# An antibody Fv against a Deinococcus response regulator

The target was a response regulator transcription factor from Deinococcus, and the sequence used may be just one domain of it. The binding site was mostly helical, drawing on a segment near the N-terminus, a central helix-loop-helix stretch and a helix near the C-terminus.

Target sequence: MDGIQTAAEVKRGWPGSGIRVPHATSPLTPRETEVLRLIADGQGNREIAEQLGMSVSTVKLHVQDILVKLRAADRTQAAVQALRRGLL

Starting Fv: VH: EVQLVESGGGLVQPGGSLRLSCAASGFTISDYHMHWVRQAPGKGLEWVARIRTGTGTIRYADSVKGRFTISADTSKNTAYLQMNSLRAEDTAVYYCAKGDYSILLGGLDVWGQGTLVTVSS VL: DIQMTQSPSSLSASVGDRVTITCRASQDLNAFGLNLLAWYQQKPGKAPKLLIYWADELESGVPSRFSGSGSGTDFTLTISSLQPEDFATYYCQQYRDSSWTFGQGTKVEIK

Co-folded model of the target and the binder:
């Protein structure tokens, strides 16, 4: 695979409470990765801001940077892309 | 061996309250999203709420916002649904269900047997 | 909210028939090649059982006669050779939005 996991591989790589090992070199900074991980968990920008100790405005900028870096149309697409590419 | 057992259903008057419990065994609820899904007699499924206890993320269906509260006690491995200001249209079998740690991994793979809530004068 | 519409509302079929149920979403469910849609089976008096997630991935323990297909807004559940134990109501469900929604259900009756 060209760095993109199948649906079955994604499911196996994220077993509930299991430790995840990244599969690919990430274009995201560590902070962007934390933000995207919380998006995949279902958090909105305000919840992410509270959890990471940053302003909602800062979270929005991180989300925008993530969307640009991943060429993603929205935050859900970015999160699915990250799961399939092993970026999280 | 993975099981969910709901309890707390019953008959209640409009405007009343009930608290449902969902006892989990065979897995640790803090690792997953826990959900409530209801089904009115003879009707389809309606998603009600979810909680991710590890992060505290909570979401409600619009039909129950402000009246229902989902919560969990990880020390008892149990999720709860506090239902206030009950209405006749809340009459349903309430199922507890287990999702995955991410809402994107989809599917409710374990369900309880359900508990009946009847809201009637 | 994303509305989910199933067709038909009910059907009757014989053992061995190929059965097809459709589900239409009011919005595109695709996210980077995965369609965020699940299928459930519910027998009378029982809790629903997950059959398929991501539109076409079979849940562990589900018989291979069940399959899912489709993309975007149009999805199909197929039972390749209907069995007596497949008498049930089937639901599609989207999880692309934070507010999850189910289709209204399709009742499959065995003749």
């Amino acid at each position: 695979m060209d760095g993109i996991q199948t649906a079955a591989e994604v499911k196996r790589g994220w077993p509930g409470s299991g430790i995840r090992v990244p599969h690919a070199t990430s274009p995201l900074t560590p902070r962007e990765t934390e933000v995207l991980r919380l998006i995949a968990d279902g958090q909105g920008n305000r919840e992410i801001a509270e959890q990471l100790g940053m302003s909602v405005s800062t979270v929005k900028l991180h989300v925008q940077d993530i969307l640009v870096k991943l060429r993603a149309a929205d935050r859900t697409q970015a999160a699915v892309q990250a799961l399939r590419r092993g970026l999280l | 061996e993975v099981q969910l057992v709901e309890s707390g259903g019953g008959l209640v008057q409009p405007g009343g309250s009930l608290r449902l419990s969902c006892a989990a065994s065979g897995f640790t609820i803090s690792d997953y999203h826990m959900h409530w899904v209801r089904q009115a007699p003879g009707k389809g499924l309606e998603w009600v709420a979810r909680i991710r206890t590890g992060t505290g993320t909570i979401r409600y269906a619009d039909s129950v916002k402000g009246r229902f509260t989902i919560s969990a006690d990880t020390s008892k491995n149990t999720a709860y649904l506090q239902m206030n200001s009950l209405r006749a249209e809340d009459t349903a079998v309430y199922y507890c269900a287990k999702g995955d740690y991410s809402i994107l991994l989809g599917g409710l793979d374990v369900w309880g047997q359900g508990t009946l809530v009847t809201v009637s004068s | 909210d994303i509305q989910m519409t199933q067709s038909p509302s009910s059907l009757s079929a014989s053992v061995g028939d190929r059965v097809t149920i459709t589900c239409r979403a009011s919005q595109d469910l695709n996210a980077f090649g995965l369609n965020l849609l699940a299928w459930y089976q519910q027998k009378p008096g029982k809790a629903p059982k997950l059959l398929i997630y991501w539109a076409d991935e079979l849940e562990s323990g589900v018989p291979s006669r069940f399959s899912g297909s489709g993309s975007g807004t149009d999805f199909t559940l197929t039972i390749s050779s209907l069995q007596p134990e497949d008498f049930a109501t089937y639901y599609c469900q989207q999880y692309r939005d934070s507010s999850w929604t189910f289709g209204q259900g399709t009742k499959v009756e065995i003749k």

All structures and binding effects here were computed with a model, and none was measured. Antibody residues are marked HC (heavy chain) or LC (light chain), and unmarked residues belong to the target. Numbering is sequential along each chain.

## The central loop and C-terminal helix

Design 1 combined HC D31F with HC R52D and was predicted to bind far more weakly than the start. HC D31 had only grazed G16, whereas HC R52 had formed a salt bridge with D41. The variant could not be placed reliably. Facing D41 with another acid was a likely problem, although the two mutations were not separated.

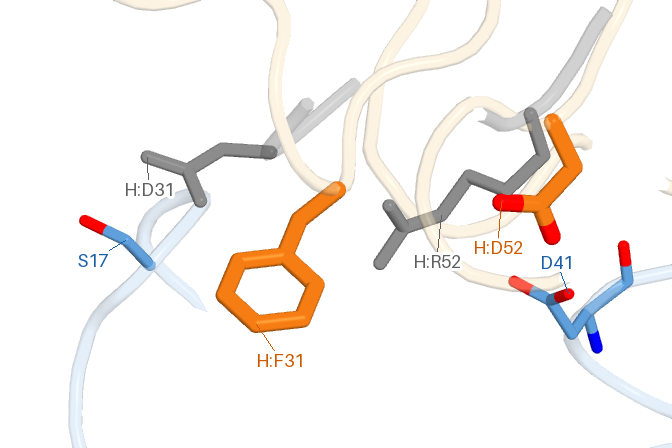
HC D31F and HC R52D overlaid on the earlier pose near S17 and D41, with old side chains gray, new ones orange and target residues blue. Dashes in these pictures mark polar contacts in a single prediction; the text goes by what most predictions agree on, which may be fewer bonds.

Design 2, LC A31N, was strongly disfavored by the calculation. This CDR-L1 alanine had rested against T76 and V80. With no dependable structure for the variant, one can only infer that a larger, polar amide suited the spot poorly.

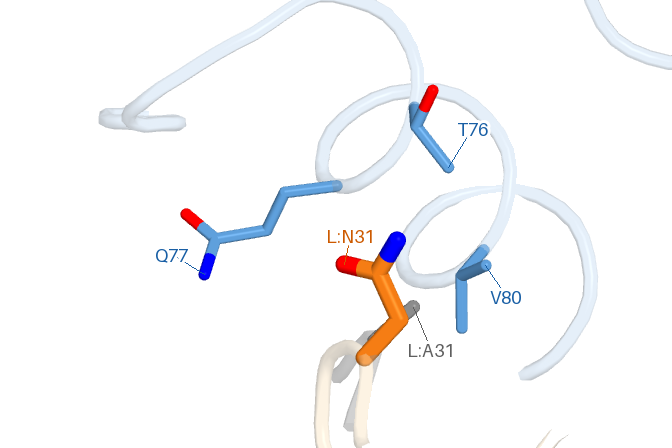
LC A31N beside T76, Q77 and V80.

In design 3, HC R52Y was expected to hurt binding. Its binding geometry was uncertain, but a neutral tyrosine cannot replace the salt bridge to D41, which suggested that the positive charge mattered.

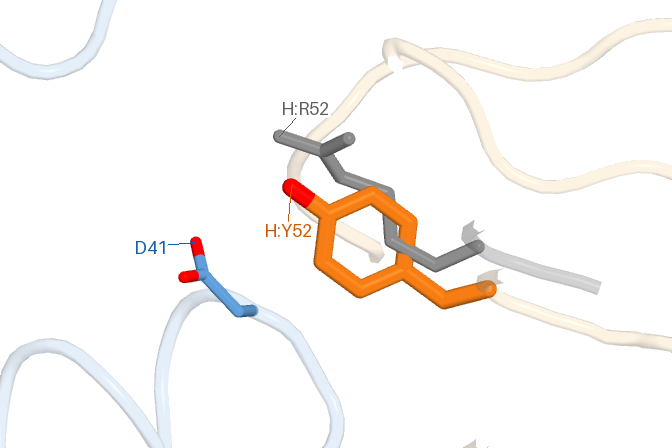
HC R52Y beside D41.

HC L104N, in design 4, was far inferior by the score. This CDR-H3 leucine had nestled among A40, A79, V80 and L83. No trustworthy pose emerged for asparagine, which would probably have had to shed water with few hydrogen-bond partners to compensate in that hydrophobic patch.

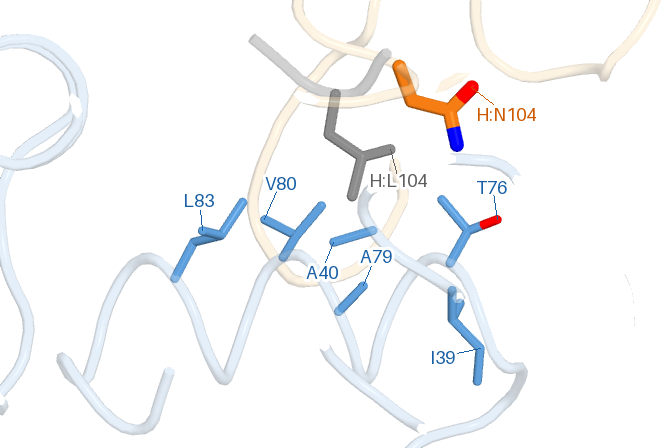
HC L104N overlaid on the earlier pose among I39, A40, T76, A79, V80 and L83.

Design 5 introduced LC S98R and was predicted to bind more tightly, becoming the best design so far. The CDR-L3 serine had made no lasting contact. Arginine reached G42, lay against it, hydrogen-bonded to its backbone and formed a salt bridge with E47. HC R59 lost its own bonds to those residues, while HC I103 gained a backbone-to-backbone hydrogen bond with A40. Since one arginine largely took over from another, the benefit may have come from better overall seating.

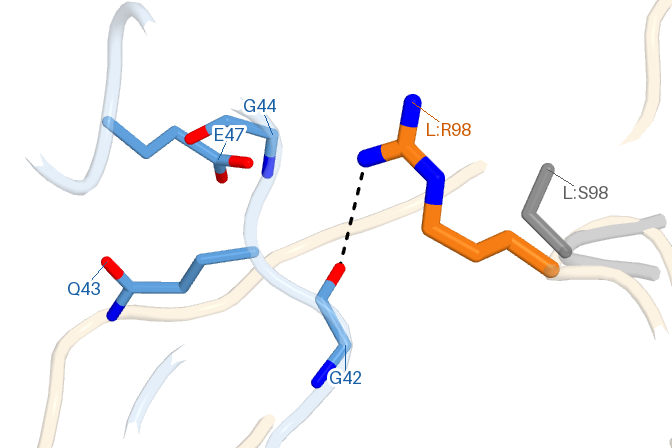
LC S98R with G42, Q43, G44 and E47.

Built on that, design 6 paired LC F32Y with LC R98A and was disfavored by the calculation. Tyrosine kept the phenylalanine's contacts with V80, Q81 and R84 but traded I4 for R85. Alanine gave up G42 and E47, and hydrogen bonds from HC T55 to D41 and from HC T57 to D41 and Q43 disappeared. Removing the arginine plausibly contributed, but either mutation could have carried a cost.

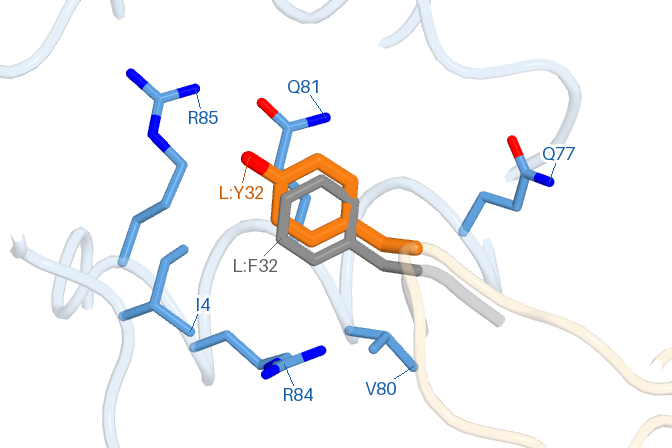
LC F32Y with I4, Q77, V80, Q81, R84 and R85.

## The flanks of the site

Design 7, HC Y101D, was predicted to bind much more weakly than design 5. The CDR-H3 tyrosine had leaned on W14, and the variant had no reliable placement. A short, charged carboxylate may have been a poor match for this partly nonpolar surface.

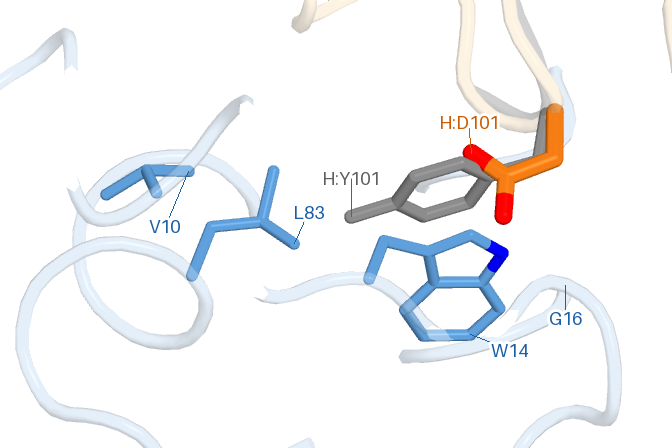
HC Y101D overlaid on the earlier pose near V10, W14, G16 and L83.

HC T55I and LC Y53I together left design 8 about level by the score, and neither was kept. HC I55 still touched D41 and bonded to Q43 through its backbone, but the threonine's hydrogen bond to D41 was gone. In the framework, LC I53 touched K11 as tyrosine had. LC E59 gained a salt bridge with K11, while the hydrogen bonds from HC T57 to D41 and HC L105 to K11 were lost. The gains and losses apparently balanced.

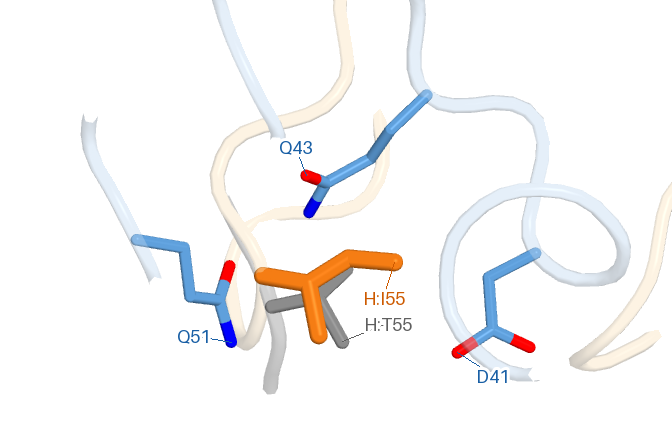
HC T55I with D41, Q43 and Q51.

Design 9 carried LC F32Y alone, which was expected to hurt badly. Phenylalanine had contacted I4, V80, Q81 and R84, and the added hydroxyl may have been awkward there. However, this variant's pose was unresolved, and the contacts did not explain why it fared worse than design 6, which contained the same tyrosine.

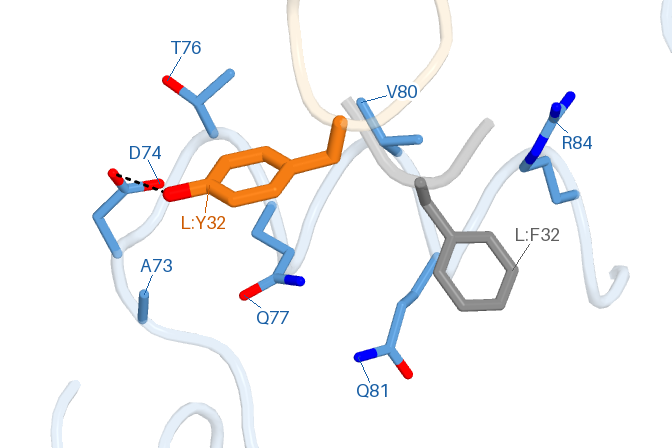
LC F32Y with nearby residues including T76, Q77, V80, Q81 and R84.

With HC T55S, design 10 showed essentially unchanged predicted binding, so design 5 stayed in place. Serine preserved the hydrogen bond to D41 but lost the threonine's close packing. HC H33 also eased away from D41, HC T57 lost its bonds to D41 and Q43, and LC R98 approached the like-charged R75. Why these changes cost so little was unclear.

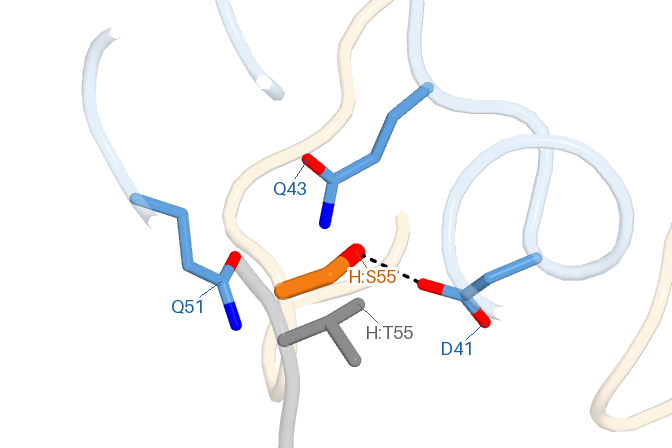
HC T55S with D41, Q43 and Q51.

## CDR-H3 and CDR-L1 around V80

Design 11 combined HC H33F and HC L104F and was favored by the calculation, making it the best design so far. HC F33 stayed against D41 without the histidine's hydrogen bond to that residue's backbone. HC F104 kept A40, A79 and V80 and reached T76 instead of L83. Nearby, HC D100 settled against K11, HC Y101 against G13 and HC S102 against L83, while LC W54 left K11. The larger ring may have filled the hydrophobic patch better, but neither mutation was tested alone.

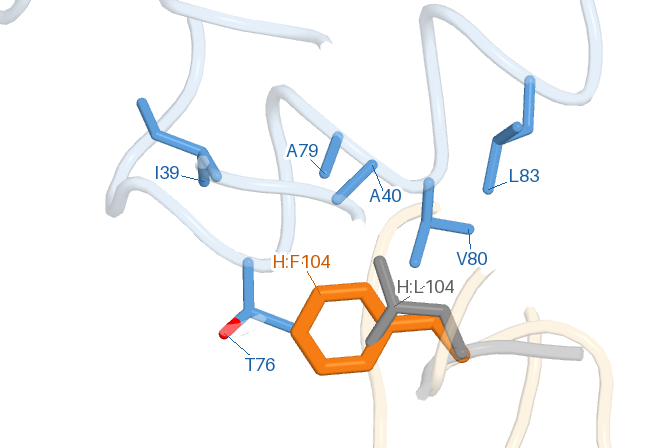
HC L104F among I39, A40, T76, A79, V80 and L83.

Design 12 added HC D100Q, LC F32S and LC L34V and was superior by the score, so all three were carried forward. HC Q100 still touched K11 but lost the salt bridge, which LC E59 now supplied. LC S32 gave up I4, retained V80 and Q81, and hydrogen-bonded to the backbone of Q77, while its own backbone bonded to R84. The shorter LC V34 kept R84 but not V80. Elsewhere, LC R98 regained its bond to G42 and LC A31 lost contact with T76. Smaller side chains may have let CDR-L1 fit the helix better, though the credit belonged to the whole set.

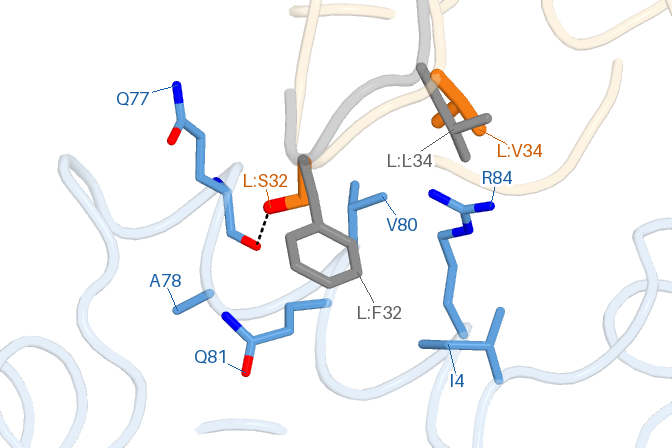
LC F32S and LC L34V with I4, Q77, A78, V80, Q81 and R84.

## CDR-H3 and its neighboring loops

Design 13, HC R59Q with HC Y101L, was predicted to bind about as well as design 12 and was not kept. HC R59 had no stable partner by then, and glutamine hydrogen-bonded to the backbones of D41 and G42. Leucine retained G13 and bonded to R37 through its backbone, but lost the tyrosine's contacts with V10 and L83. HC R52 also came near the positive R37, and HC T57 drew back from Q43. These effects may have cancelled.

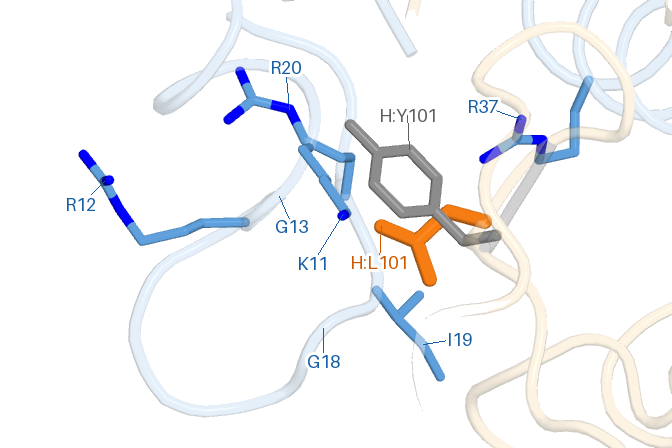
HC Y101L with K11, R12, G13, G18, I19, R20 and R37.

HC R52Y and HC L105F made design 14 inferior to design 12 by the score. Tyrosine merely touched D41 where arginine had paired with its charge, and HC F105 kept V10 while exchanging L83 for K11. HC T57 lost its bond to D41, and HC Y101 swapped L83 for W14. Given design 3, the missing salt bridge was the likelier cause.

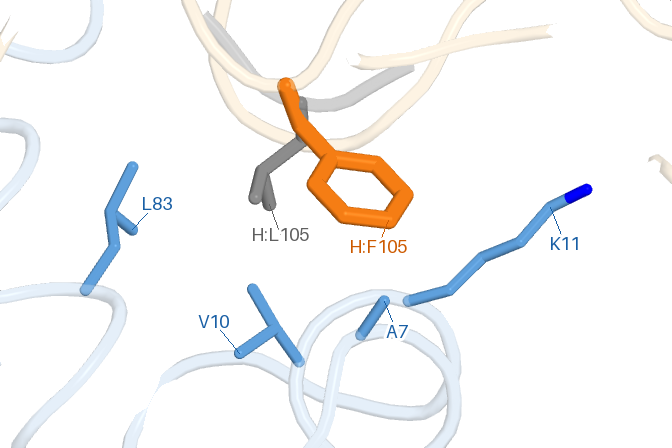
HC L105F with A7, V10, K11 and L83.

Design 15 joined HC S102F to LC S32N, and the calculation strongly disfavored it. Each serine had hydrogen-bonded to the target's backbone, HC S102 at A40 and LC S32 at Q77, and neither replacement did so. HC F102 and HC Y101 reached W14, and HC R59 returned to G42 and E47, but the contacts of HC T55 with L38, HC Q100 with K11 and HC Y101 with G13 were lost. Extra bulk in place of a well-positioned hydroxyl probably disturbed the fit at one or both sites.

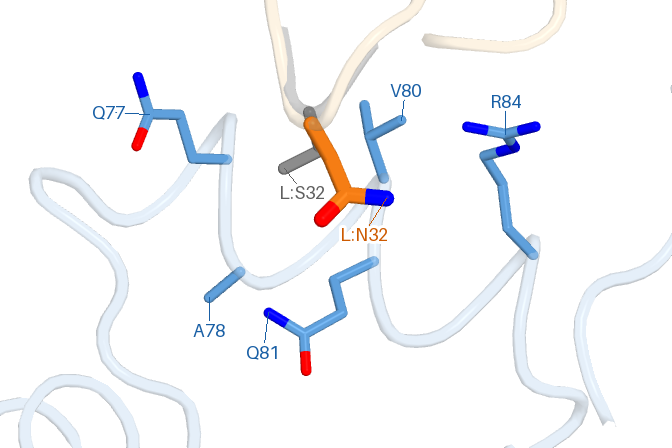
LC S32N with Q77, A78, V80, Q81 and R84.

In design 16, HC Y101R was expected to make little difference and was not adopted. Arginine preserved the hydrogen bond to the V10 backbone and the contact with G13, though not the packing against V10 and L83. In this background, the aromatic ring seemed dispensable.

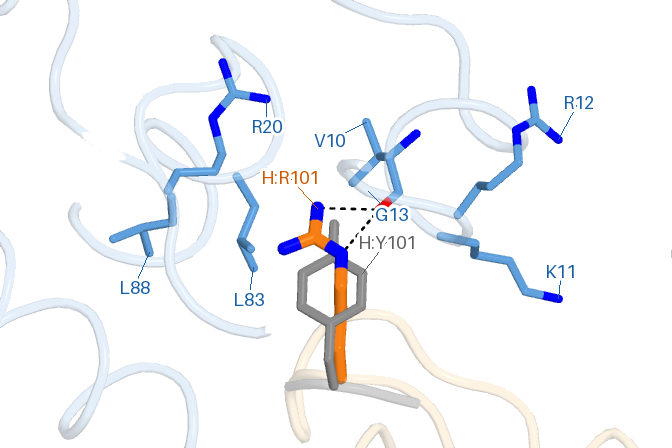
HC Y101R with V10, K11, R12, G13, R20, L83 and L88.

## The interface as a whole

Design 12 was the best overall and was predicted to bind far more tightly than the start, with a confidently modelled interface. It carried HC H33F, HC D100Q, HC L104F, LC F32S, LC L34V and LC S98R.

Final Fv: VH: EVQLVESGGGLVQPGGSLRLSCAASGFTISDYFMHWVRQAPGKGLEWVARIRTGTGTIRYADSVKGRFTISADTSKNTAYLQMNSLRAEDTAVYYCAKGQYSIFLGGLDVWGQGTLVTVSS VL: DIQMTQSPSSLSASVGDRVTITCRASQDLNASGVNLLAWYQQKPGKAPKLLIYWADELESGVPSRFSGSGSGTDFTLTISSLQPEDFATYYCQQYRDRSWTFGQGTKVEIK

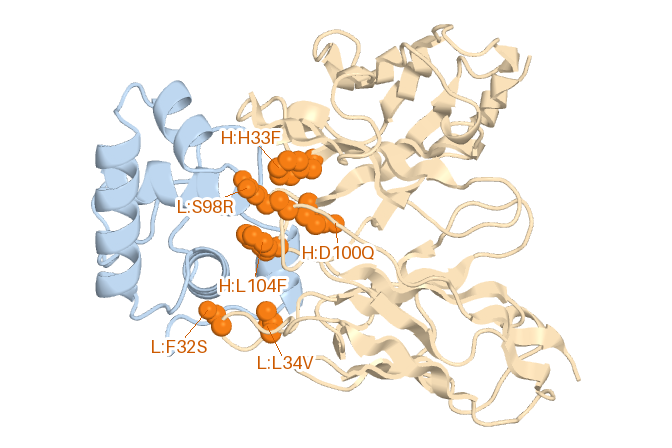
The final complex, with the target pale blue, the binder pale orange and side chains that differ from the start as orange spheres.

The predictions favored a large hydrophobic side chain at HC 104 against A40, T76, A79 and V80, together with arginines at HC 52 for D41 and at LC 98 for G42 and E47. Close to the helices they favored small residues: alanine at LC 31 and, on evidence from combined mutations, serines at HC 102 and LC 32 that bonded to the target's backbone. There was more freedom at HC 55, which tolerated serine or isoleucine, and at HC 101, which tolerated leucine or arginine.

The calculations argued against asparagine at HC 104 or LC 31, aspartate at HC 101 and tyrosine at LC 32. They also disfavored designs that removed either key arginine or enlarged both backbone-binding serines.